The binder covers a largely helical surface of a bacterial glutamine-scyllo-inositol transaminase. Phenylalanine, leucine and valine side chains form a hydrophobic patch there, bordered by charged residues and by loops that include the target's N-terminus.

Target sequence: MATIQKFEDLICWQKARELANFIFDLTDKPSFKDRGLKNQIRRAAVSPMSNIAEGFDRATRGEFVDALFIAKGEVGEVRSQLYLAYDRKYIDISTFRDGLNL

The starting design, a 92-residue minibinder: SSYLERKGEEFLERIKKAENFEEYLKVFKEFKEFFIEEFRKTSDPEKREEVFLVAQQYVGDMFVFMVENKDFSEEEKKELKREMRELLENLQ

This is the structural model for those sequences.
């Protein structure tokens, strides 16, 4: 008998949630002055959570894998935007390469 | 706790010991074959759902480990994606 699993139990989703919170924390700092970049990076940081949850709940069976790889690409987008934020001295970089990808 | 979860964890531990893409892919293919076989051994919908849910969980965990610990090429990642999709698509 399978235990009913929820997307909240997935390690990949939990790590995506950690990324989103990390990005919201760093973009809330007064040093993060650019509202446009703030909005873009926040959207990119939330999308992995959403894609994983959607892929889990609506899976035709392969869609979960698609959602994982899409989420990885979105984390790459966040990483790219972090370089710009760092160059502008809005942040010190705490790298999401430490596995906040899905 | 269940038999399938113990097997999934065993495969994940072997994945963590893989030193290169070829070893990772070999272990993943064994994992894939195991879960497909378990799915095909039964016609019980509840057991089939359990096989799927456990397999899906461990695909996610193996993916996270890959992303955090490996630097596979784009071609290697595409091959792994195909294997991951094949596994889950055969469990429906």

The binder meets this surface mainly through helices 3 and 4. Its F63, M84 and L88 lie against the patch formed by target F64, V65, L68 and F69, while charged side chains pair with target K15, R61 and D66. All structures here are computed, and every gain or loss in binding is a model's assessment of the interface rather than a measurement. Each variant is built on and compared with the baseline, the best design up to that point.

## Variant 1: E50K, F63L and E89Q

In the starting binder, F63 rests against target L68, F69 and K72, E89 touches target G62, and E50 has no steady partner. With E50K, F63L and E89Q included, the binder is predicted to fall far below the baseline. It cannot be placed reliably on the target. Loss of the aromatic ring is a plausible cause, though both charge changes may contribute.

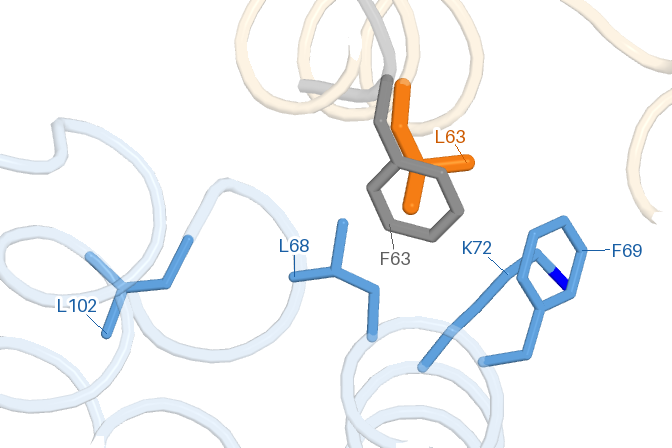
F63L is shown with the old side chain in gray, the new one in orange, and target L68, F69, K72 and L102 in blue. Each close-up shows one of several predicted models, with close polar atoms joined by dashes; the description keeps to bonds found in a majority of the models.

## Variant 2: M84L and L91M

On helix 4, M84L replaces a methionine lying against target V65 and F69, and L91M a leucine that grazes target R61. Predicted affinity goes down, and the binding geometry becomes uncertain. Branched leucine may fit the patch less well than flexible methionine, but the two changes are not separated.

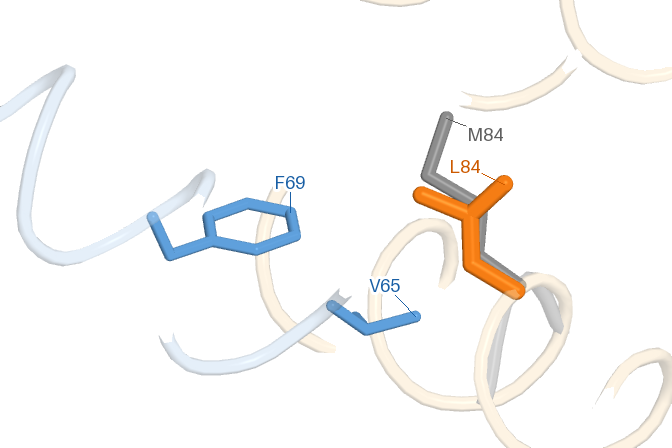
M84L is shown beside target V65 and F69.

## Variant 3: F63K

F63K alone puts lysine in place of the ring that contacts target L68, F69 and K72. With this change, the binder is expected to bind far more weakly, and no dependable complex emerges. A charged group probably suits neither the hydrophobic patch nor the positive target K72 beside it.

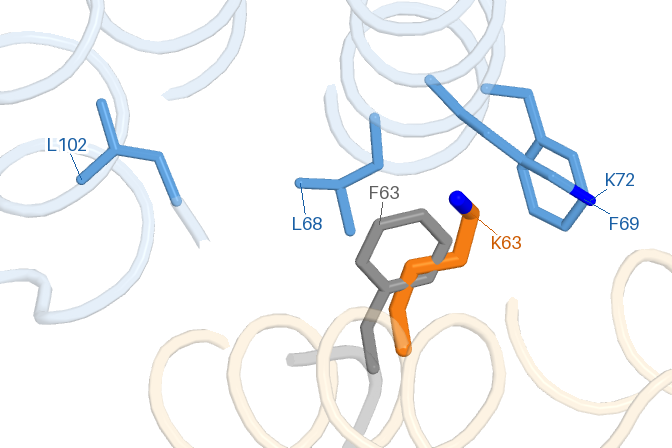
F63K is shown with target L68, F69, K72 and L102.

## Variant 4: E50F, F52W and K77F

E50F alters a residue without steady contacts, F52W enlarges a ring resting on target R61, and K77F removes a positive charge near target K72. Together they greatly weaken predicted binding. The binder's placement is too uncertain to reveal a cause, but any relief of charge repulsion appears to be outweighed.

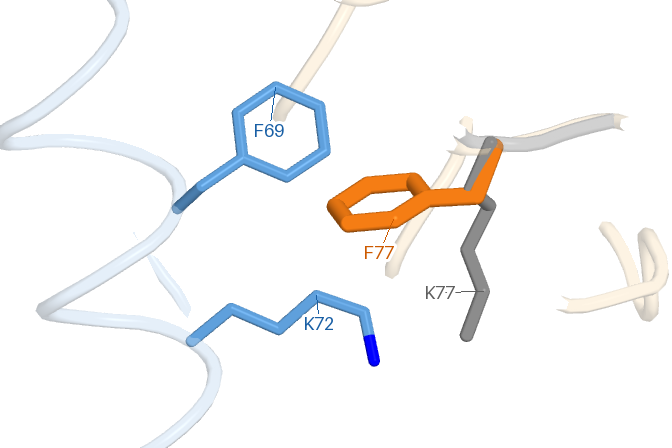
K77F is shown near target F69 and K72, with the variant superimposed on the baseline's pose.

## Variant 5: E49M

E49M replaces the helix 3 glutamate that forms a salt bridge with target R61. Here, modelled binding gets much worse, and the binder has no well-defined position. Methionine offers similar reach without the charge, suggesting that the salt bridge helps anchor this end of the helix.

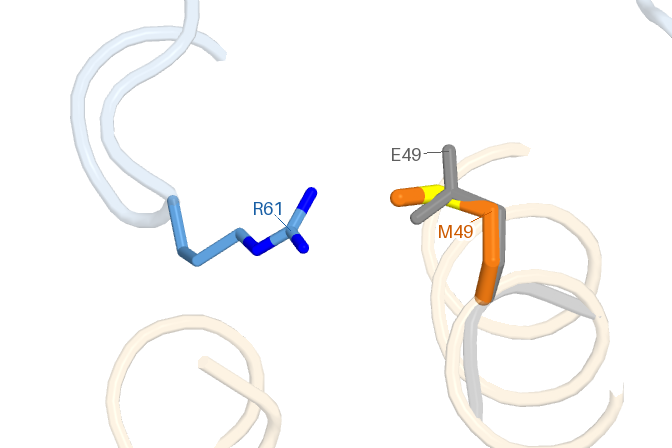
E49M is shown beside target R61, with the variant superimposed on the baseline's pose.

## Variant 6: G60S

G60S adds a small side chain where helix 3 only brushes target F64 and L68. With serine included, the binder is predicted to outbind the baseline. S60 now sits against target F64, probably filling a small gap, and replacing glycine may also steady the helix. This variant becomes the baseline.

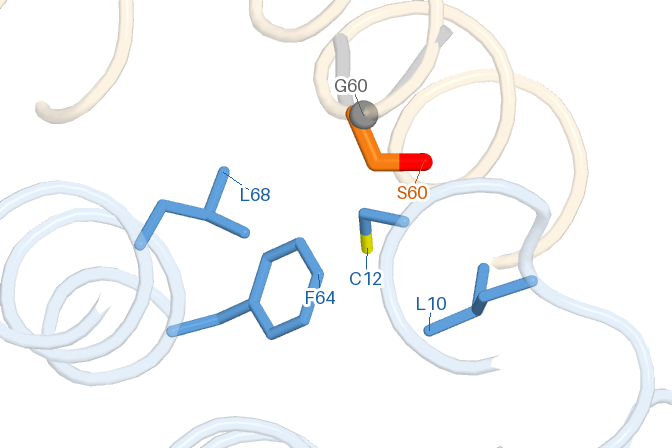
G60S is shown among target L10, C12, F64 and L68.

## Variant 7: Q57T, E68A and L91I

Q57T shortens a residue that grazes target L10, E68A removes a salt bridge to target K15, and L91I alters a residue whose backbone hydrogen-bonds to target R61. Predicted affinity drops sharply, with no reliable pose. The lost charge pair may matter, as may the introduction of two β-branched residues, which helices tend to disfavor.

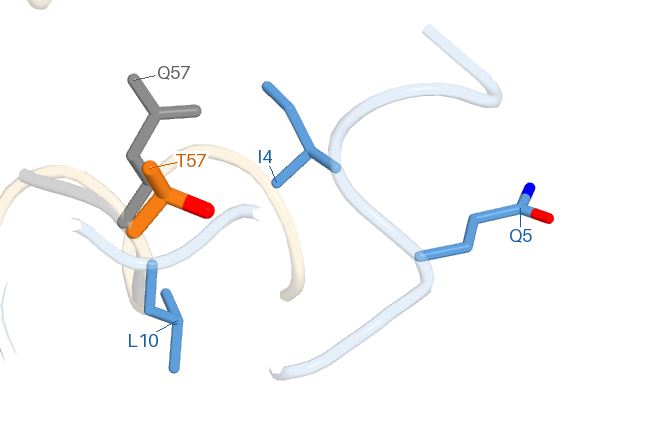
Q57T is shown with target I4, Q5 and L10.

## Variant 8: F52Y and F63K

F52Y adds a hydroxyl to the ring on target R61, while F63K again removes the ring against target L68, F69 and K72. With both in place, the binder is expected to bind far less well, and its placement is unresolved. F63K causes a large loss alone, so this says little about tyrosine.

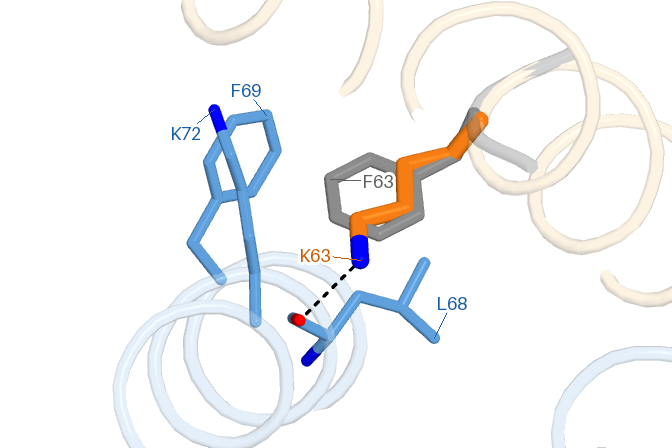
F63K is shown beside target L68, F69 and K72.

## Variant 9: F52Y and V67D

F52Y, at the contact with target R61, is now paired with V67D, which replaces a valine touching target K72. The pair strengthens predicted binding. Both contacts persist, D67 adds a salt bridge to target K72, and binder L88 gains contact with target V65. The new charge pair is the most evident explanation, although neither change is isolated. Both enter the baseline.

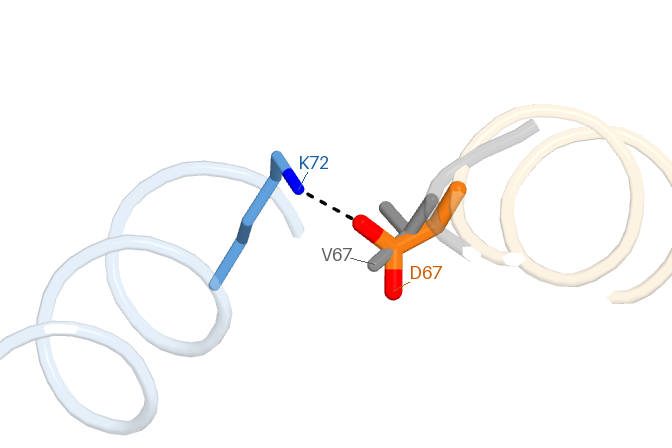
V67D is shown beside target K72.

## Variant 10: I15L

I15L changes a helix 1 residue that has no steady contact with the target. Modelled binding stays about where it was. Leucine likewise finds no partner, as befits a conservative exchange away from the interface, and the change is not kept.

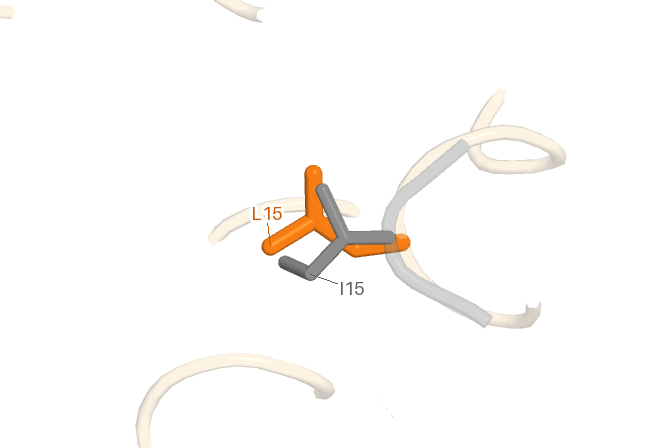
I15L is shown with no target residue close enough to draw.

## Variant 11: E89N

E89N puts a shorter, neutral side chain where glutamate touches target G62. With it, the binder is predicted to track the baseline closely. N89 hydrogen-bonds to the backbone of target G62, and binder Q92 gains contacts with target T60 and the R61 backbone, but binder L88 leaves target V65. These shifts may offset one another, and the baseline stands.

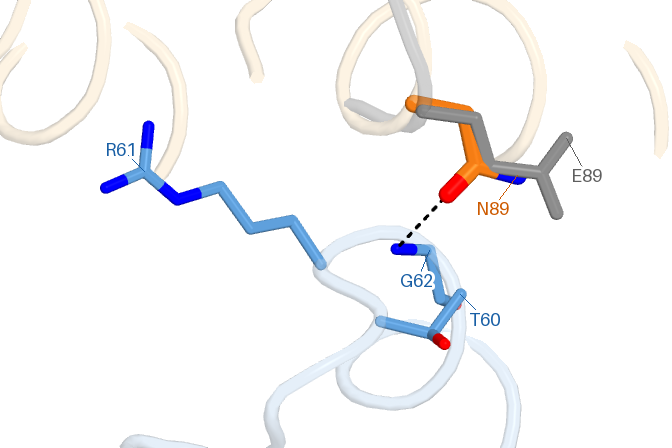
E89N is shown with target T60, R61 and G62.

## Variant 12: K81M

K81M replaces a helix 4 lysine that lies along target D66 and F69 and forms a salt bridge with the aspartate. Predicted affinity goes down. Methionine still touches both residues but cannot pair charges, and binder L88 loses target V65. Packing alone seems insufficient at this position.

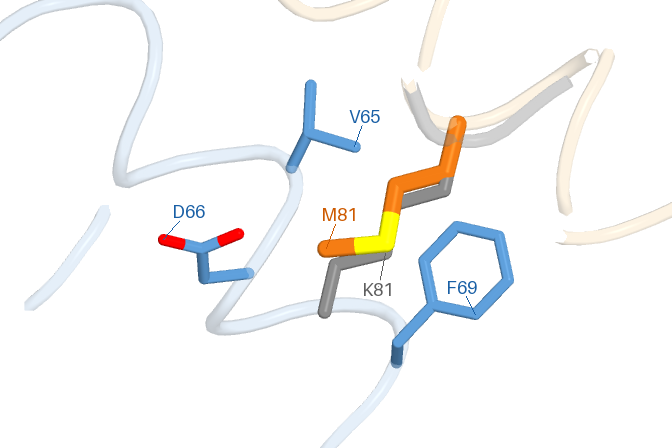
K81M is shown with target V65, D66 and F69.

## Variant 13: Y52F and K81V

Y52F restores phenylalanine against target R61, and K81V shortens the residue spanning target D66 and F69. With these in place, the binder is expected to bind much more weakly. F52 keeps its contact, but V81 reaches only target F69. Binder K78 also meets that ring, while binder R85 loses target V65. Losing both packing and charge pairing between position 81 and target D66 could explain the steeper fall than with methionine, though the missing hydroxyl may contribute.

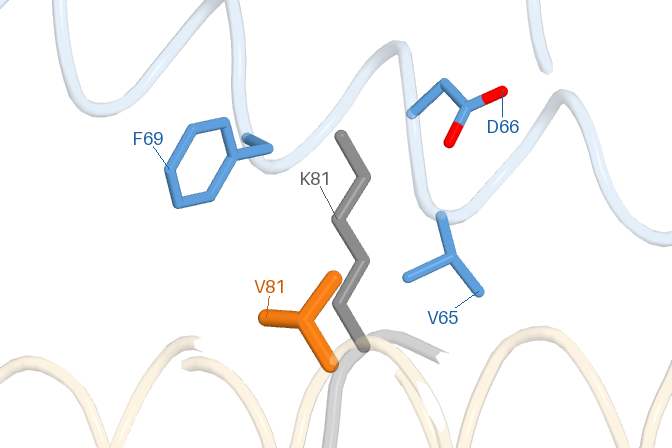
K81V is shown with target V65, D66 and F69.

## Variant 14: E49Y

E49Y substitutes an aromatic ring for the glutamate paired with target R61. The change weakens predicted binding. Tyrosine only skims the arginine, and a new contact between binder M66 and target F69 apparently fails to compensate. As with E49M, the result points to the value of a negative charge here.

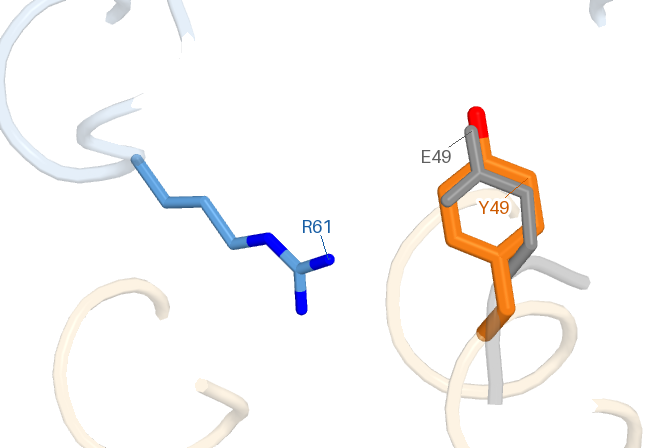
E49Y is shown beside target R61.

## Variant 15: E5Q, D67W and L91E

E5Q alters a helix 1 residue hydrogen-bonded to target T3, D67W replaces the salt-bridge partner of target K72, and L91E changes a residue whose backbone bonds to target R61. For this combination, modelled binding gets worse. Q5 touches target M1 and bonds to the A2 backbone, and E91 keeps its backbone bond. W67 lies against target K72 without a charge pair, and binder L88 loses target F64. Either loss could contribute to the decline.

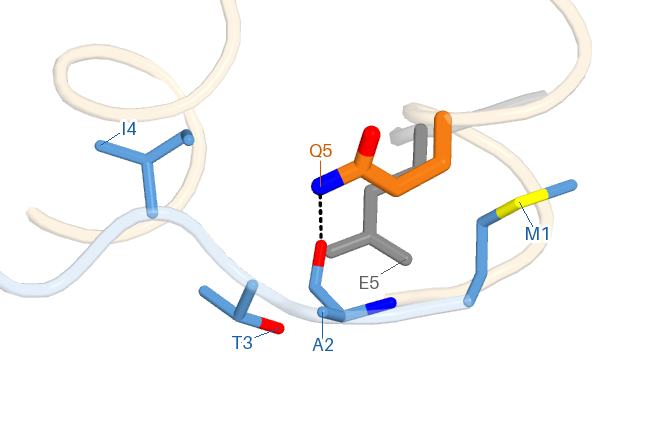
E5Q is shown with target M1, A2, T3 and I4.

## Variant 16: K81M and E89I

K81M again removes the lysine paired with target D66, while E89I changes the residue on target G62. With both included, the binder is predicted to underperform the baseline. M81 still touches target D66 and F69, and I89 still touches target G62. The outcome resembles that of K81M alone, so the missing salt bridge may be explanation enough.

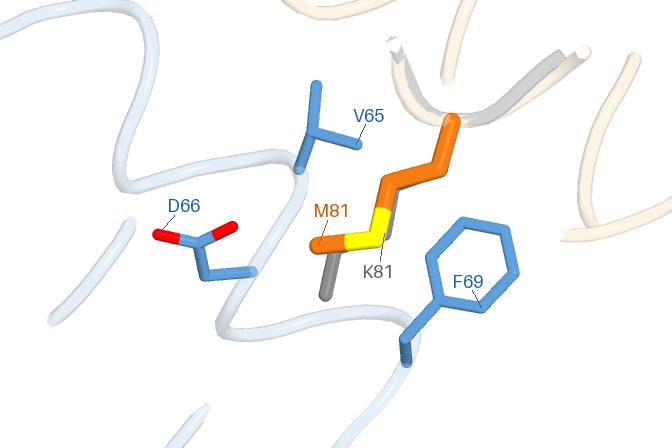
K81M is shown beside target V65, D66 and F69.

## Variant 17: Q56R and D67I

Q56R lengthens a side chain resting on target F56 and F64, and D67I removes the acid paired with target K72. Predicted affinity falls steeply. R56 keeps both ring contacts and bonds to the backbone of target F56, I67 retains only packing against target K72, and binder L88 loses target F64. The lost salt bridge and arginine's added bulk and charge are all possible causes.

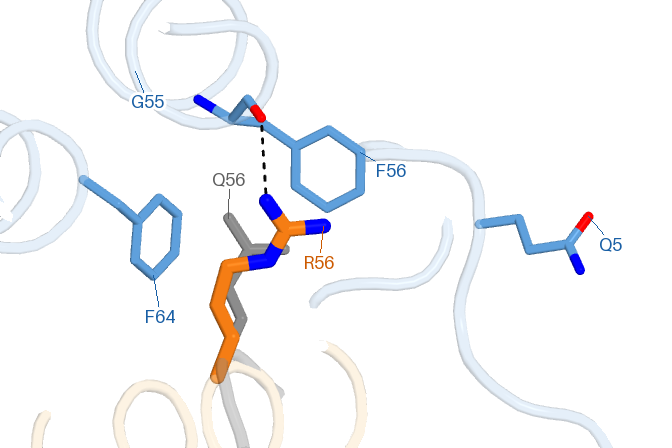
Q56R is shown with target Q5, G55, F56 and F64.

## Variant 18: Q57L and E68G

Q57L replaces a glutamine now hydrogen-bonded to target Q5, and E68G removes the side chain paired with target K15. With these changes, the binder is expected to bind far less well. Its pose shifts: L57 meets target I4, G68 has no steady partner, and binder L88 leaves target F64. The lost polar contacts and a helix-loosening glycine may together disturb the alignment of helix 3.

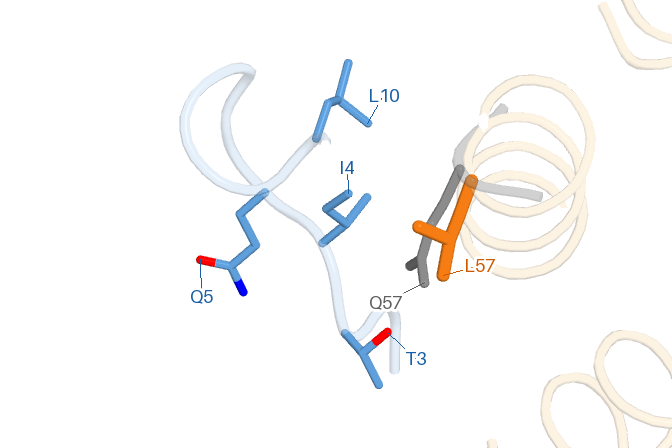
Q57L is shown with target T3, I4, Q5 and L10.

## Variant 19: L53Y, M62I and R85K

L53Y enlarges a residue that only brushes target T3, Q5 and F56, and M62I alters one without steady target contact. R85K replaces an arginine that touches target G62 and V65, bonds to the G62 backbone and pairs with D66. Together they strengthen predicted binding. Y53 rests on target F56 and hydrogen-bonds to D57, while I62 remains unengaged. K85 gives up target G62 but lies against V65 and D66, preserving the salt bridge. Tyrosine's new contacts offer a plausible reason, though no change is tested alone. All three are kept.

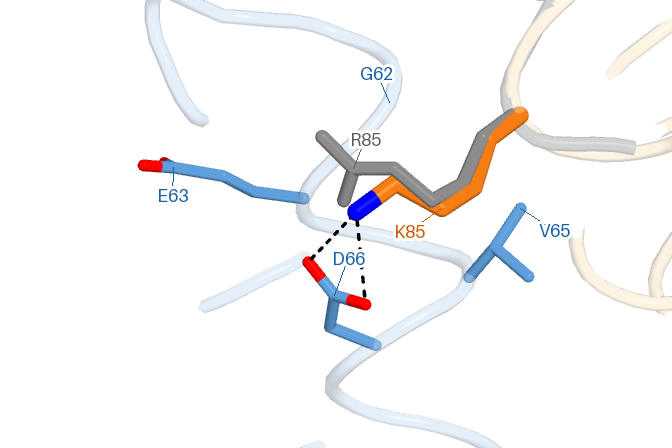
R85K is shown with target G62, E63, V65 and D66.

## The resulting design

Variant 19 is the best design overall, with predicted binding far stronger than at the start. It carries F52Y, L53Y, G60S, M62I, V67D and R85K.

Its sequence: SSYLERKGEEFLERIKKAENFEEYLKVFKEFKEFFIEEFRKTSDPEKREEVYYVAQQYVSDIFVFMDENKDFSEEEKKELKREMKELLENLQ

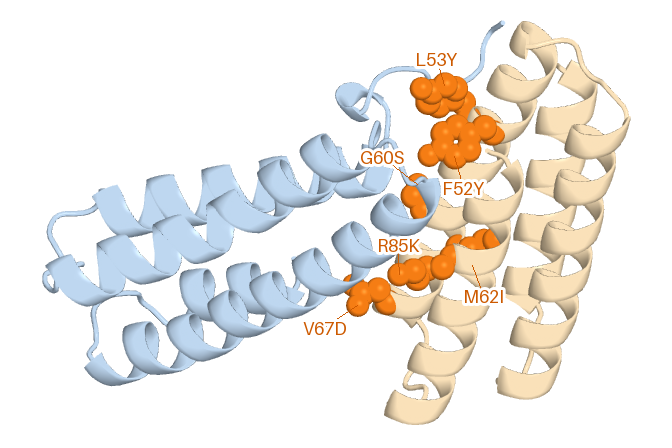
The final complex is shown with the target in pale blue, the binder in pale orange, and side chains that differ from the start as orange spheres.

## What the target asks of a binder

The predictions favor a hydrophobic center, with binder F63 against target L68 and F69, M84 against target V65, and L88 against target F64. Serine suits binder position 60 better than glycine. The best design also places Y52 on target R61, Y53 across target F56 and D57, and Q56 against target F56 and F64, although their individual contributions are unresolved.

Around this center, the predictions favor complementary charges: acids at binder positions 49, 67 and 68 for target R61, K72 and K15, respectively, and basic residues at 81 and 85 for target D66. Single changes support this at 49 and 81, while the other positions rest on contacts and combined changes. Binder positions 15 and 89 appear tolerant of modest substitutions. The changes to avoid, on this modelled evidence, are putting lysine in place of the ring at 63 and trading a salt bridge for an uncharged side chain, even one that still touches the same target residues.